User: The target is Coenzyme Q-binding protein COQ10 START domain-containing protein, from Rhodopila globiformis: MAQSAESFTGRDDMATYHAQVDLPYPPQQIFALVADIESYPQFLHHLASARIRRRKDNTLWVEQVVRLGFLRLKFSTRALLEPPTRLRVVCHDSLFGMFDQAWHFTPIASGGTRLGCHATYEVRSGLLRLGLGAALPEMLATTVKGFETRAGQLYGPAR
The starting design is an 82-residue minibinder: MYEIKPRDNGYAVYLRDDDGNFTEVAYLGQPPDVRFATREEAEAYFRERGAEYEKEHGVPLTDAMYEVYVALALEAQEALDR
Where on the target does this binder sit?

Expert: It lies along a target strand running from Leu68 to Lys74, which includes the exposed Phe70. Nearby are the Ser94-Leu95 loop and a helical stretch around Leu127 and Gly131. The binder's third strand pairs with the target's Arg72 and Lys74 through backbone hydrogen bonds, while its two helices cover Phe70 and the neighbouring leucines. The site is largely greasy, with a few polar and charged residues among the leucines. All structures and rankings here come from a model's scoring of the interface, not from experiments.

User: Start with the binder's second strand. What happens with p.Leu15Ala?

Expert: The variant outperforms the starting design in silico and becomes the reference. Leu15 rests against the target's Ser94 and Leu95; Ala15 only grazes Ser94. The binder's Leu72 also loses its contact with the target's Leu127. The contacts alone don't explain a gain, since they mostly shrink. One inference is that a smaller side chain relieves crowding beside the loop.

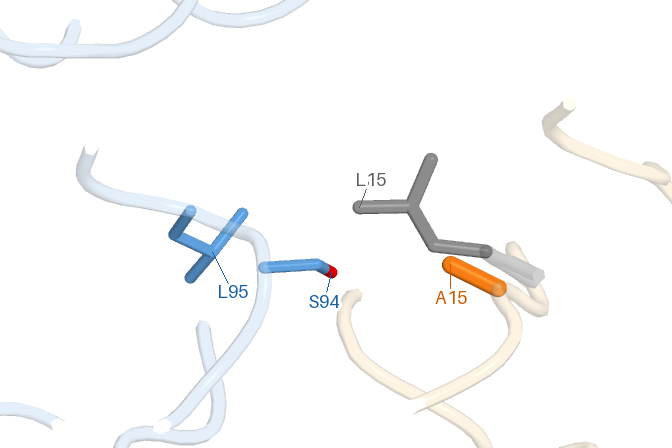
p.Leu15Ala beside target residues Ser94 and Leu95, with the old side chain in gray, the new one in orange and the target's residues in blue. These views use one predicted model apiece and draw its polar contacts as dashes; only those that persist from model to model count as bonds in the text.

User: Next, the third strand, which pairs with the target. How does p.Val25Ser compare?

Expert: It ranks level with the reference, which therefore stays as it is. Val25 touches the target's Leu95, and its backbone pairs with Lys74. Ser25 keeps that pairing but leans on Phe96 instead, while the binder's Tyr2, Val13 and Ala15 move onto Leu95. Presumably the swap is tolerated because the backbone bonds survive and other nonpolar side chains cover the leucine.

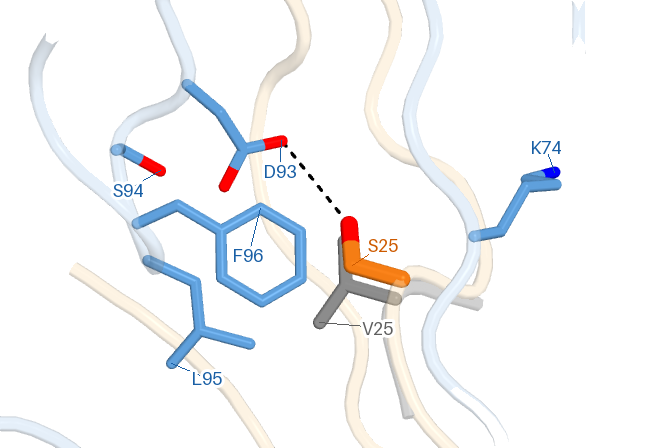
p.Val25Ser near target residues Lys74, Asp93, Ser94, Leu95 and Phe96.

User: On the second helix, what does p.Tyr69His do?

Expert: This one ranks higher than the reference and replaces it. Tyr69 hydrogen-bonds to the target's backbone at Leu68 and Phe70 and lies against Phe70 and Leu71. His69 keeps both hydrogen bonds and the Phe70 contact, but exchanges Leu71 for Gly69. Elsewhere, the binder's Tyr53 gains a hydrogen bond to the target's His45, His57 also reaches His45, and Phe46 lets go of Phe70. A likely reading is that histidine offers a smaller ring that is still aromatic and still able to hydrogen-bond.

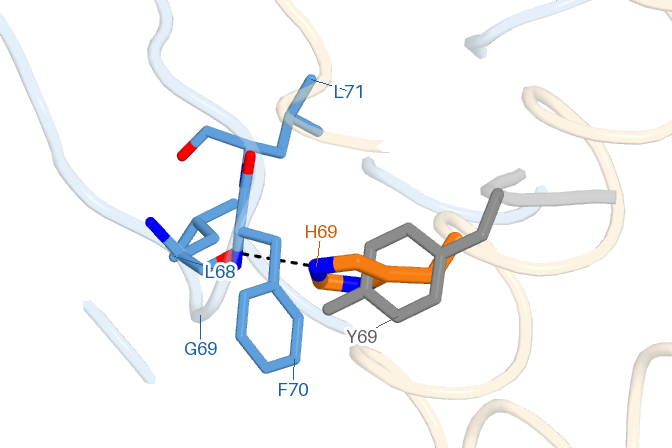
p.Tyr69His at target residues Leu68, Gly69, Phe70 and Leu71.

User: Back on the third strand, how about p.Leu28Lys?

Expert: The variant underperforms by a wide margin in silico, so the reference keeps His69 and Leu28. Leu28 covers the target's Phe70 and Leu71, whereas Lys28 holds only Phe70. His69 picks up Leu71, and Tyr2 reaches Gly126, without rescuing the ranking. The probable cost is a positive charge placed where the target offers nonpolar side chains.

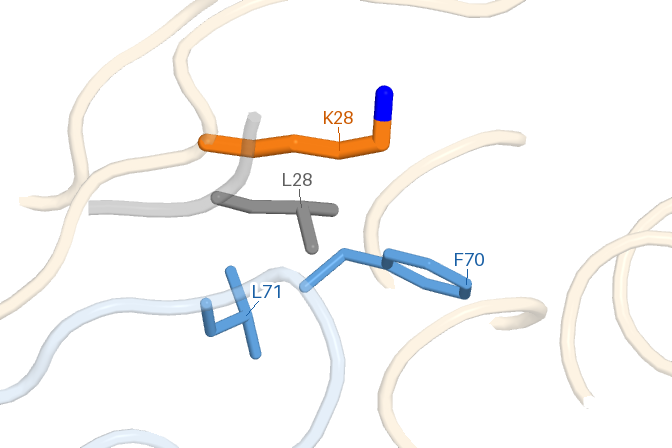
p.Leu28Lys facing target residues Phe70 and Leu71.

User: And p.Arg49Asp, on the first helix?

Expert: It ranks far lower than the reference, which is retained. Both Arg49 and Asp49 touch the target's Phe70, so the contact list at this position hardly changes. Around it, Tyr53 gives up Phe70 and its hydrogen bond to His45, gaining one to the backbone of Arg67, while Tyr45 and Phe46 move onto Phe70. A reasonable inference is that a long, positively charged side chain suits the aromatic ring better than a short, negative one.

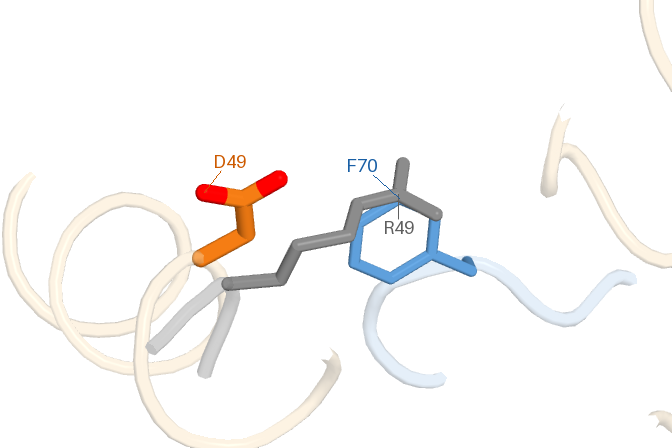
p.Arg49Asp over target residue Phe70.

User: What about the loop after the second strand, with p.Asp18Asn?

Expert: There is no meaningful change in silico, and the reference stands. Asp18 comes only marginally close to the target's His92 and Arg124. Asn18 looks busier: its side chain hydrogen-bonds to Arg124 and to the backbone of His92, and its own backbone bonds to Asp93. These additions bring no predicted benefit, perhaps because losing a negative charge near Arg124 offsets them.

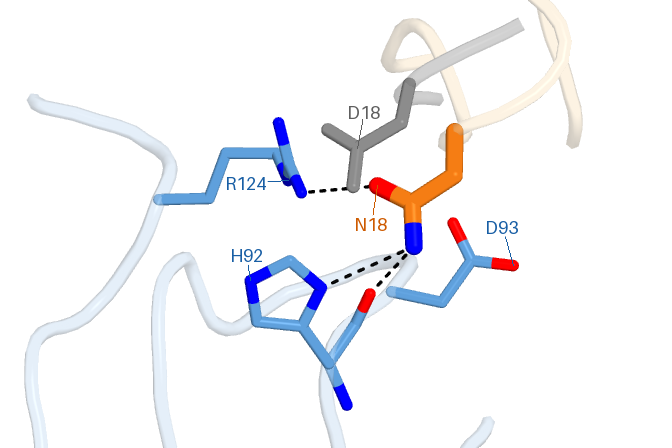
p.Asp18Asn near target residues His92, Asp93 and Arg124.

User: Now a combination: p.Glu3Ala/p.Val25Ser/p.Leu61Met. How does it place?

Expert: The triple variant ranks higher and becomes the reference. Residue 3 has no steady contact with the target before or after. Ser25 keeps its backbone pairing with Lys74 but leaves Ser94 and Leu95, and Tyr2, Val13 and Ala15 gather on Leu95. Met61 stays against Gly69, as Leu61 does, while Leu72 and Glu75 drop Leu127. Serine at 25 alone ranks level on an earlier reference, but nothing isolates the other two substitutions, so the gain belongs to the set.

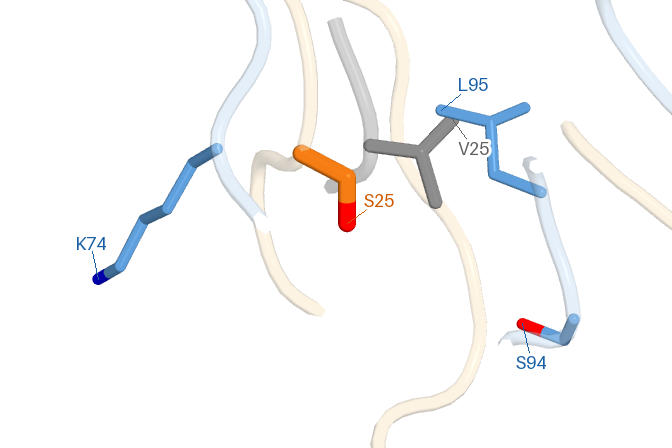
p.Val25Ser, from the triple variant, near target residues Lys74, Ser94 and Leu95.

User: With that reference, what does p.Tyr53Met do on the first helix?

Expert: It underperforms in silico, and the reference keeps Tyr53. The tyrosine hydrogen-bonds to the target's His45 and lies on Gly69 and Phe70. Met53 retains the latter two but cannot replace the hydrogen bond. His57 and Val59 also come away from His45, and Ala15 from Leu95. The loss plausibly reflects the missing hydroxyl and aromatic ring, since methionine is nonpolar and flexible.

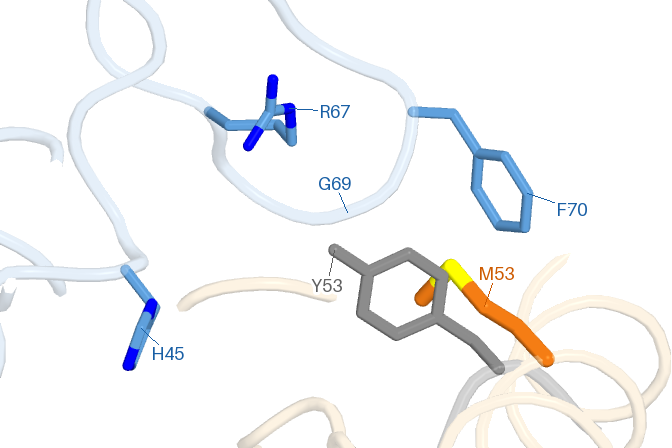
p.Tyr53Met near target residues His45, Arg67, Gly69 and Phe70.

User: And in the loop between the helices, p.Val59Thr?

Expert: This variant ranks lower, so Val59 is kept. Val59 sits against the target's His45; Thr59 has no steady contact there. The change spreads, with Tyr53 losing its hydrogen bond to His45 and His57 its contact with the same residue. Threonine is close to valine in size, so the added polarity is the likelier problem.

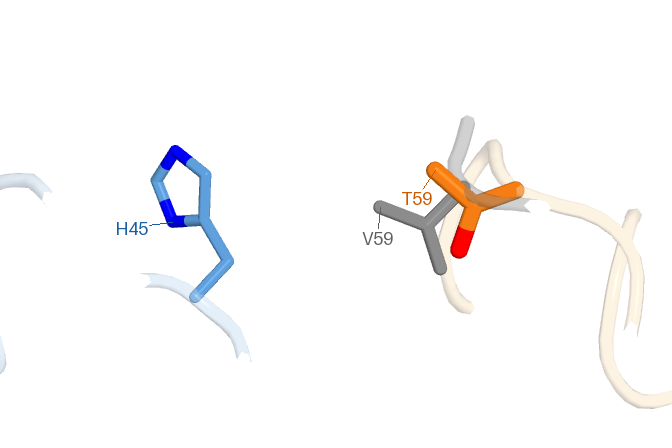
p.Val59Thr beside target residue His45.

User: Position 49 again, this time with a nonpolar side chain: p.Arg49Ile?

Expert: Isoleucine ranks lower than the reference's arginine, though its deficit is less severe than aspartate's against the earlier reference. Ile49 still touches the target's Phe70, but Phe46 no longer does, and Leu72 leaves Leu71. Taken with the aspartate result, this suggests that touching Phe70 is not enough and that arginine's length and positive charge matter.

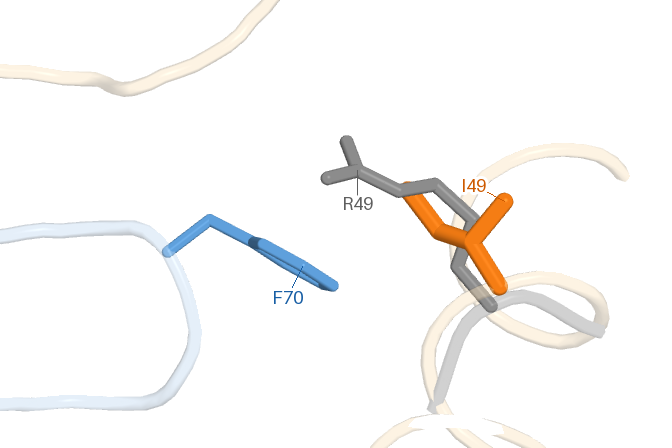
p.Arg49Ile over target residue Phe70.

User: Consider p.Tyr2Arg/p.Val59Ile/p.Ala64Arg, spread across two loops and the second helix.

Expert: Together these rank far below the reference, which is unchanged. Tyr2 covers the target's Leu95 and Gly126, while Arg2 barely reaches Leu95 and Leu128. Ile59 stays on His45. Ala64 nestles against Ala134 and Ala135; Arg64 contacts Gly131 and Ala134 instead. Two bulky charges on a mostly nonpolar surface could account for the drop, but the combination does not show which substitution is to blame.

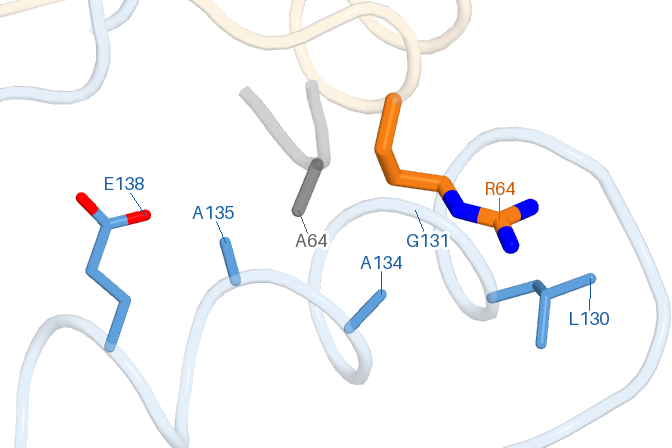
p.Ala64Arg, from the triple variant, near target residues Leu130, Gly131, Ala134, Ala135 and Glu138.

User: Another set: p.Asp18Asn/p.Ala26Asn/p.Phe46Arg?

Expert: The predicted ranking falls far below the reference, which carries on. In the reference, Asp18 scarcely meets the target's His92, Ala26 sits on Leu73, and Phe46 lies on Phe70. For the variant, the model settles on no reliable placement, so its new contacts cannot be read. Asparagine at 18 alone is neutral in an earlier background, which draws suspicion to the other two without separating them. Both put polarity where the reference has nonpolar contacts.

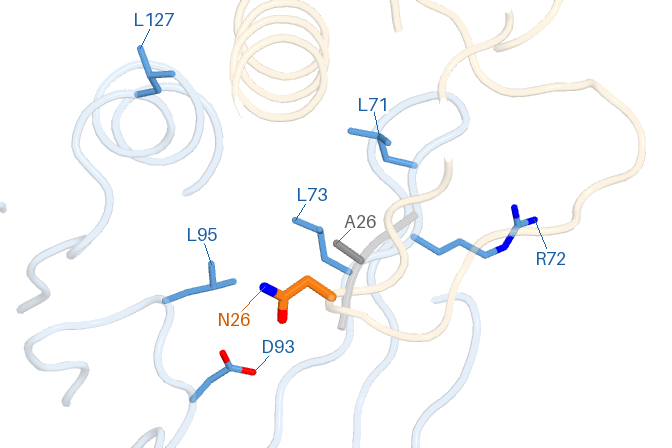
p.Ala26Asn, from the triple variant, near target residues Leu71, Arg72, Leu73, Asp93, Leu95 and Leu127.

User: Then take p.Ala26Asn by itself.

Expert: Alone, it also underperforms by a large margin in silico, and Ala26 remains. The contact moves from the target's Leu73 to Leu95. Val13 loses Leu95, Leu28 loses Phe70, and the backbone hydrogen bond from Arg16 to Ser94 disappears. A larger, polar side chain appears ill suited to this strand position, so this substitution is probably enough to harm the earlier combination, whatever p.Phe46Arg adds.

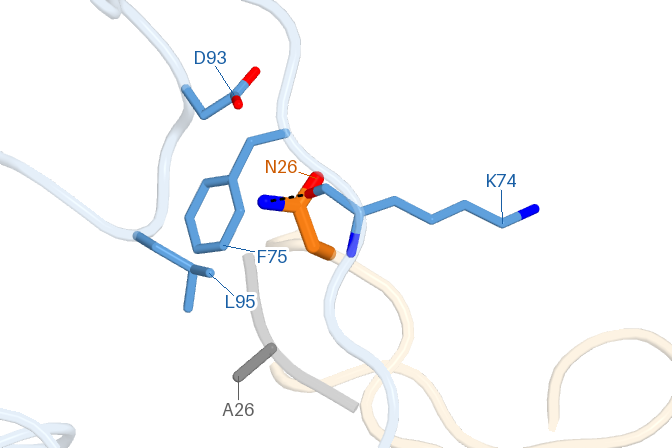
p.Ala26Asn near target residues Lys74, Phe75, Asp93 and Leu95, with the old binder laid onto the new pose.

User: How does p.Glu24Asp/p.Leu28Lys/p.Glu67Ile fare?

Expert: It ranks far lower, and the reference holds. The whole pose shifts. Asp24 has no steady contact, where Glu24 just brushes the target's Lys74. Lys28 loses both Phe70 and Leu71. Ile67, by contrast, gains Leu127, Leu130 and Gly131, which Glu67 does not hold. Meanwhile Tyr2, Val13 and Ala15 all leave Leu95. Lysine at 28 also ranks far lower alone, making it a likely contributor; the value of Ile67 stays unresolved.

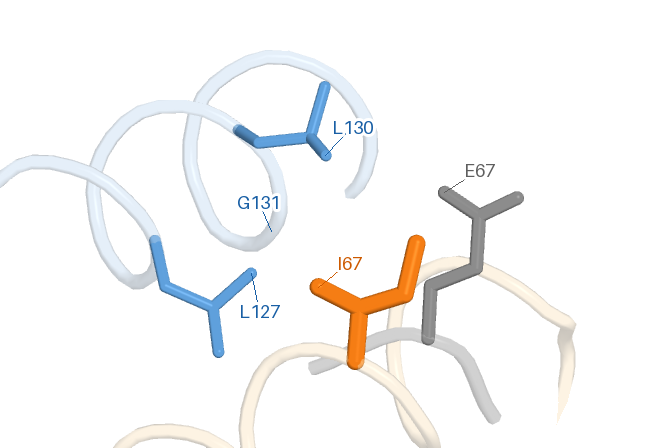
p.Glu67Ile, from the triple variant, near target residues Leu127, Leu130 and Gly131.

User: What about introducing a charge beside the target strand with p.Gly29Glu?

Expert: The variant ranks lower than the reference, so Gly29 is retained. Glu29 preserves the backbone pairing with the target's Phe70 and adds a salt bridge to Arg72. Glu24 also forms one with Lys74, but Phe46 leaves Phe70 and Glu75 leaves Leu130. The visible gains do not explain the lower rank; perhaps a bulky, charged side chain costs more here than the salt bridges return.

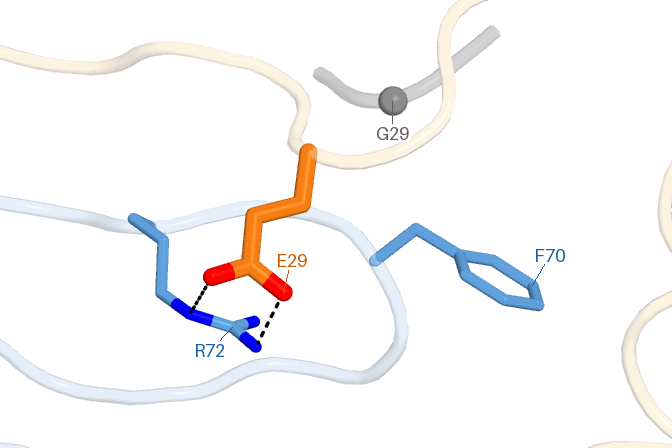
p.Gly29Glu near target residues Phe70 and Arg72.

User: And p.Ala15Ser/p.Asp18Thr/p.Tyr53Pro?

Expert: This combination lands far below the reference, which stays in place. Ser15 swaps Ala15's contact with the target's Leu95 for a hydrogen bond to Ser94, and Thr18 settles on His92. Pro53 has no steady contact, giving up everything Tyr53 makes with His45, Gly69 and Phe70. The pose shifts as well. Proline tends to disrupt helices, so it is a plausible main cause, though the three are not separated.

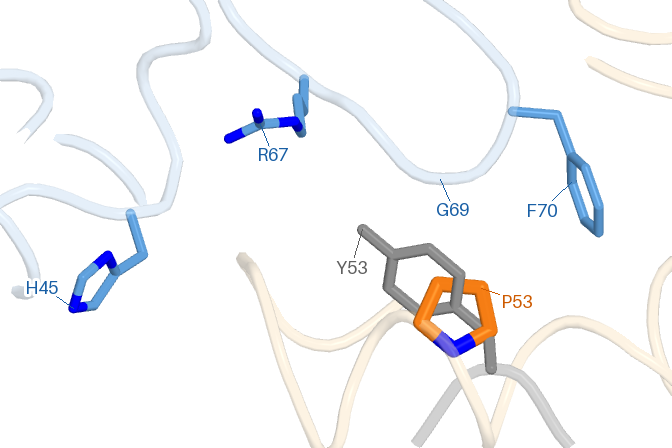
p.Tyr53Pro, from the triple variant, near target residues His45, Arg67, Gly69 and Phe70.

User: Try the helix face as a group: p.Tyr53Asp/p.Met65Glu/p.His69Phe.

Expert: The group underperforms heavily in silico, leaving the reference as it is. Asp53 loses all of Tyr53's steady contacts. Glu65 stays against the target's Leu68, as Met65 does, but brings a negative charge to a nonpolar residue. Phe69 touches more of the surface, from Leu68 to Leu71, yet forfeits His69's hydrogen bonds to the backbone of Leu68 and Phe70. Each change could plausibly hurt, and their shares cannot be told apart.

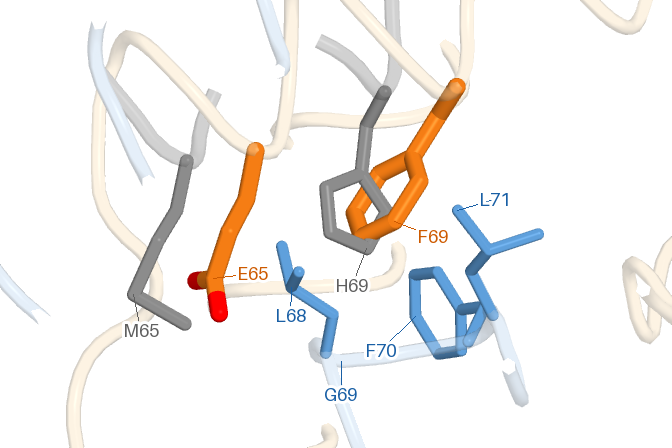
p.His69Phe and p.Met65Glu, from the triple variant, near target residues Leu68, Gly69, Phe70 and Leu71.

User: Finally, position 25 once more: p.Ser25Asp?

Expert: Aspartate ranks lower than the reference's serine. Asp25 keeps the backbone pairing with the target's Lys74 and gains a hydrogen bond to Ser94. However, Tyr2, Val13 and Ala15 all withdraw from Leu95. The inference is that a negative charge suits this partly nonpolar corner less well than a small neutral side chain.

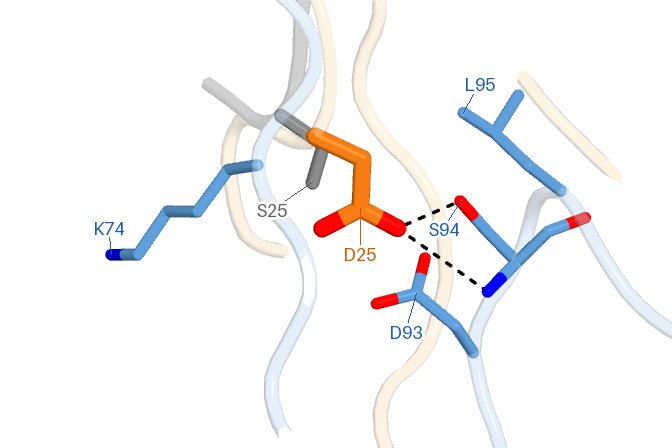
p.Ser25Asp near target residues Lys74, Asp93, Ser94 and Leu95.

User: Which design stands at the end, and what does this target want from a binder?

Expert: The best is the reference carrying p.Glu3Ala/p.Leu15Ala/p.Val25Ser/p.Leu61Met/p.Tyr69His, which ranks far higher than the starting design in silico: MYAIKPRDNGYAVYARDDDGNFTESAYLGQPPDVRFATREEAEAYFRERGAEYEKEHGVPMTDAMYEVHVALALEAQEALDR

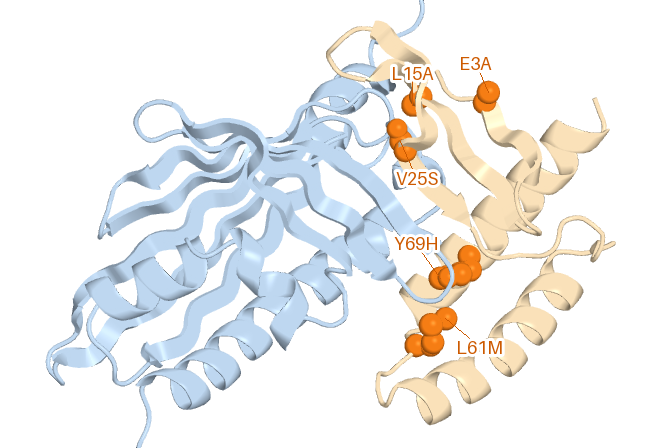
The whole predicted complex, with the target in pale blue, the binder in pale orange and the side chains that differ from the start shown as orange spheres.

The predictions favor a nonpolar centre framed by well-placed hydrogen bonds. At Phe70 and Leu71, position 28 wants a greasy side chain such as leucine, not lysine. Position 49 favors arginine over aspartate or isoleucine. Position 53 favors tyrosine, which pairs an aromatic ring with a hydrogen bond to His45; methionine ranks lower, and proline and aspartate appear only in poorly ranked combinations. At 69, histidine outranks tyrosine, while phenylalanine is untested alone.

Along the paired strand, position 26 wants a small nonpolar residue, position 25 accepts valine or serine but not aspartate as readily, and glycine is preferred over glutamate at 29. Alanine at 15 beats leucine, and valine at 59 beats threonine near His45. Position 18 seems tolerant of asparagine.

What to avoid is charge or added polarity against the leucines and Phe70, even when it brings a new hydrogen bond or salt bridge. More contacts do not reliably mean a better predicted rank. Arginine at 2 and 64, arginine at 46 and glutamate at 65 fit that caution, but each is seen only in combination, so they remain suspects. Whether any of these designs binds in reality is unknown.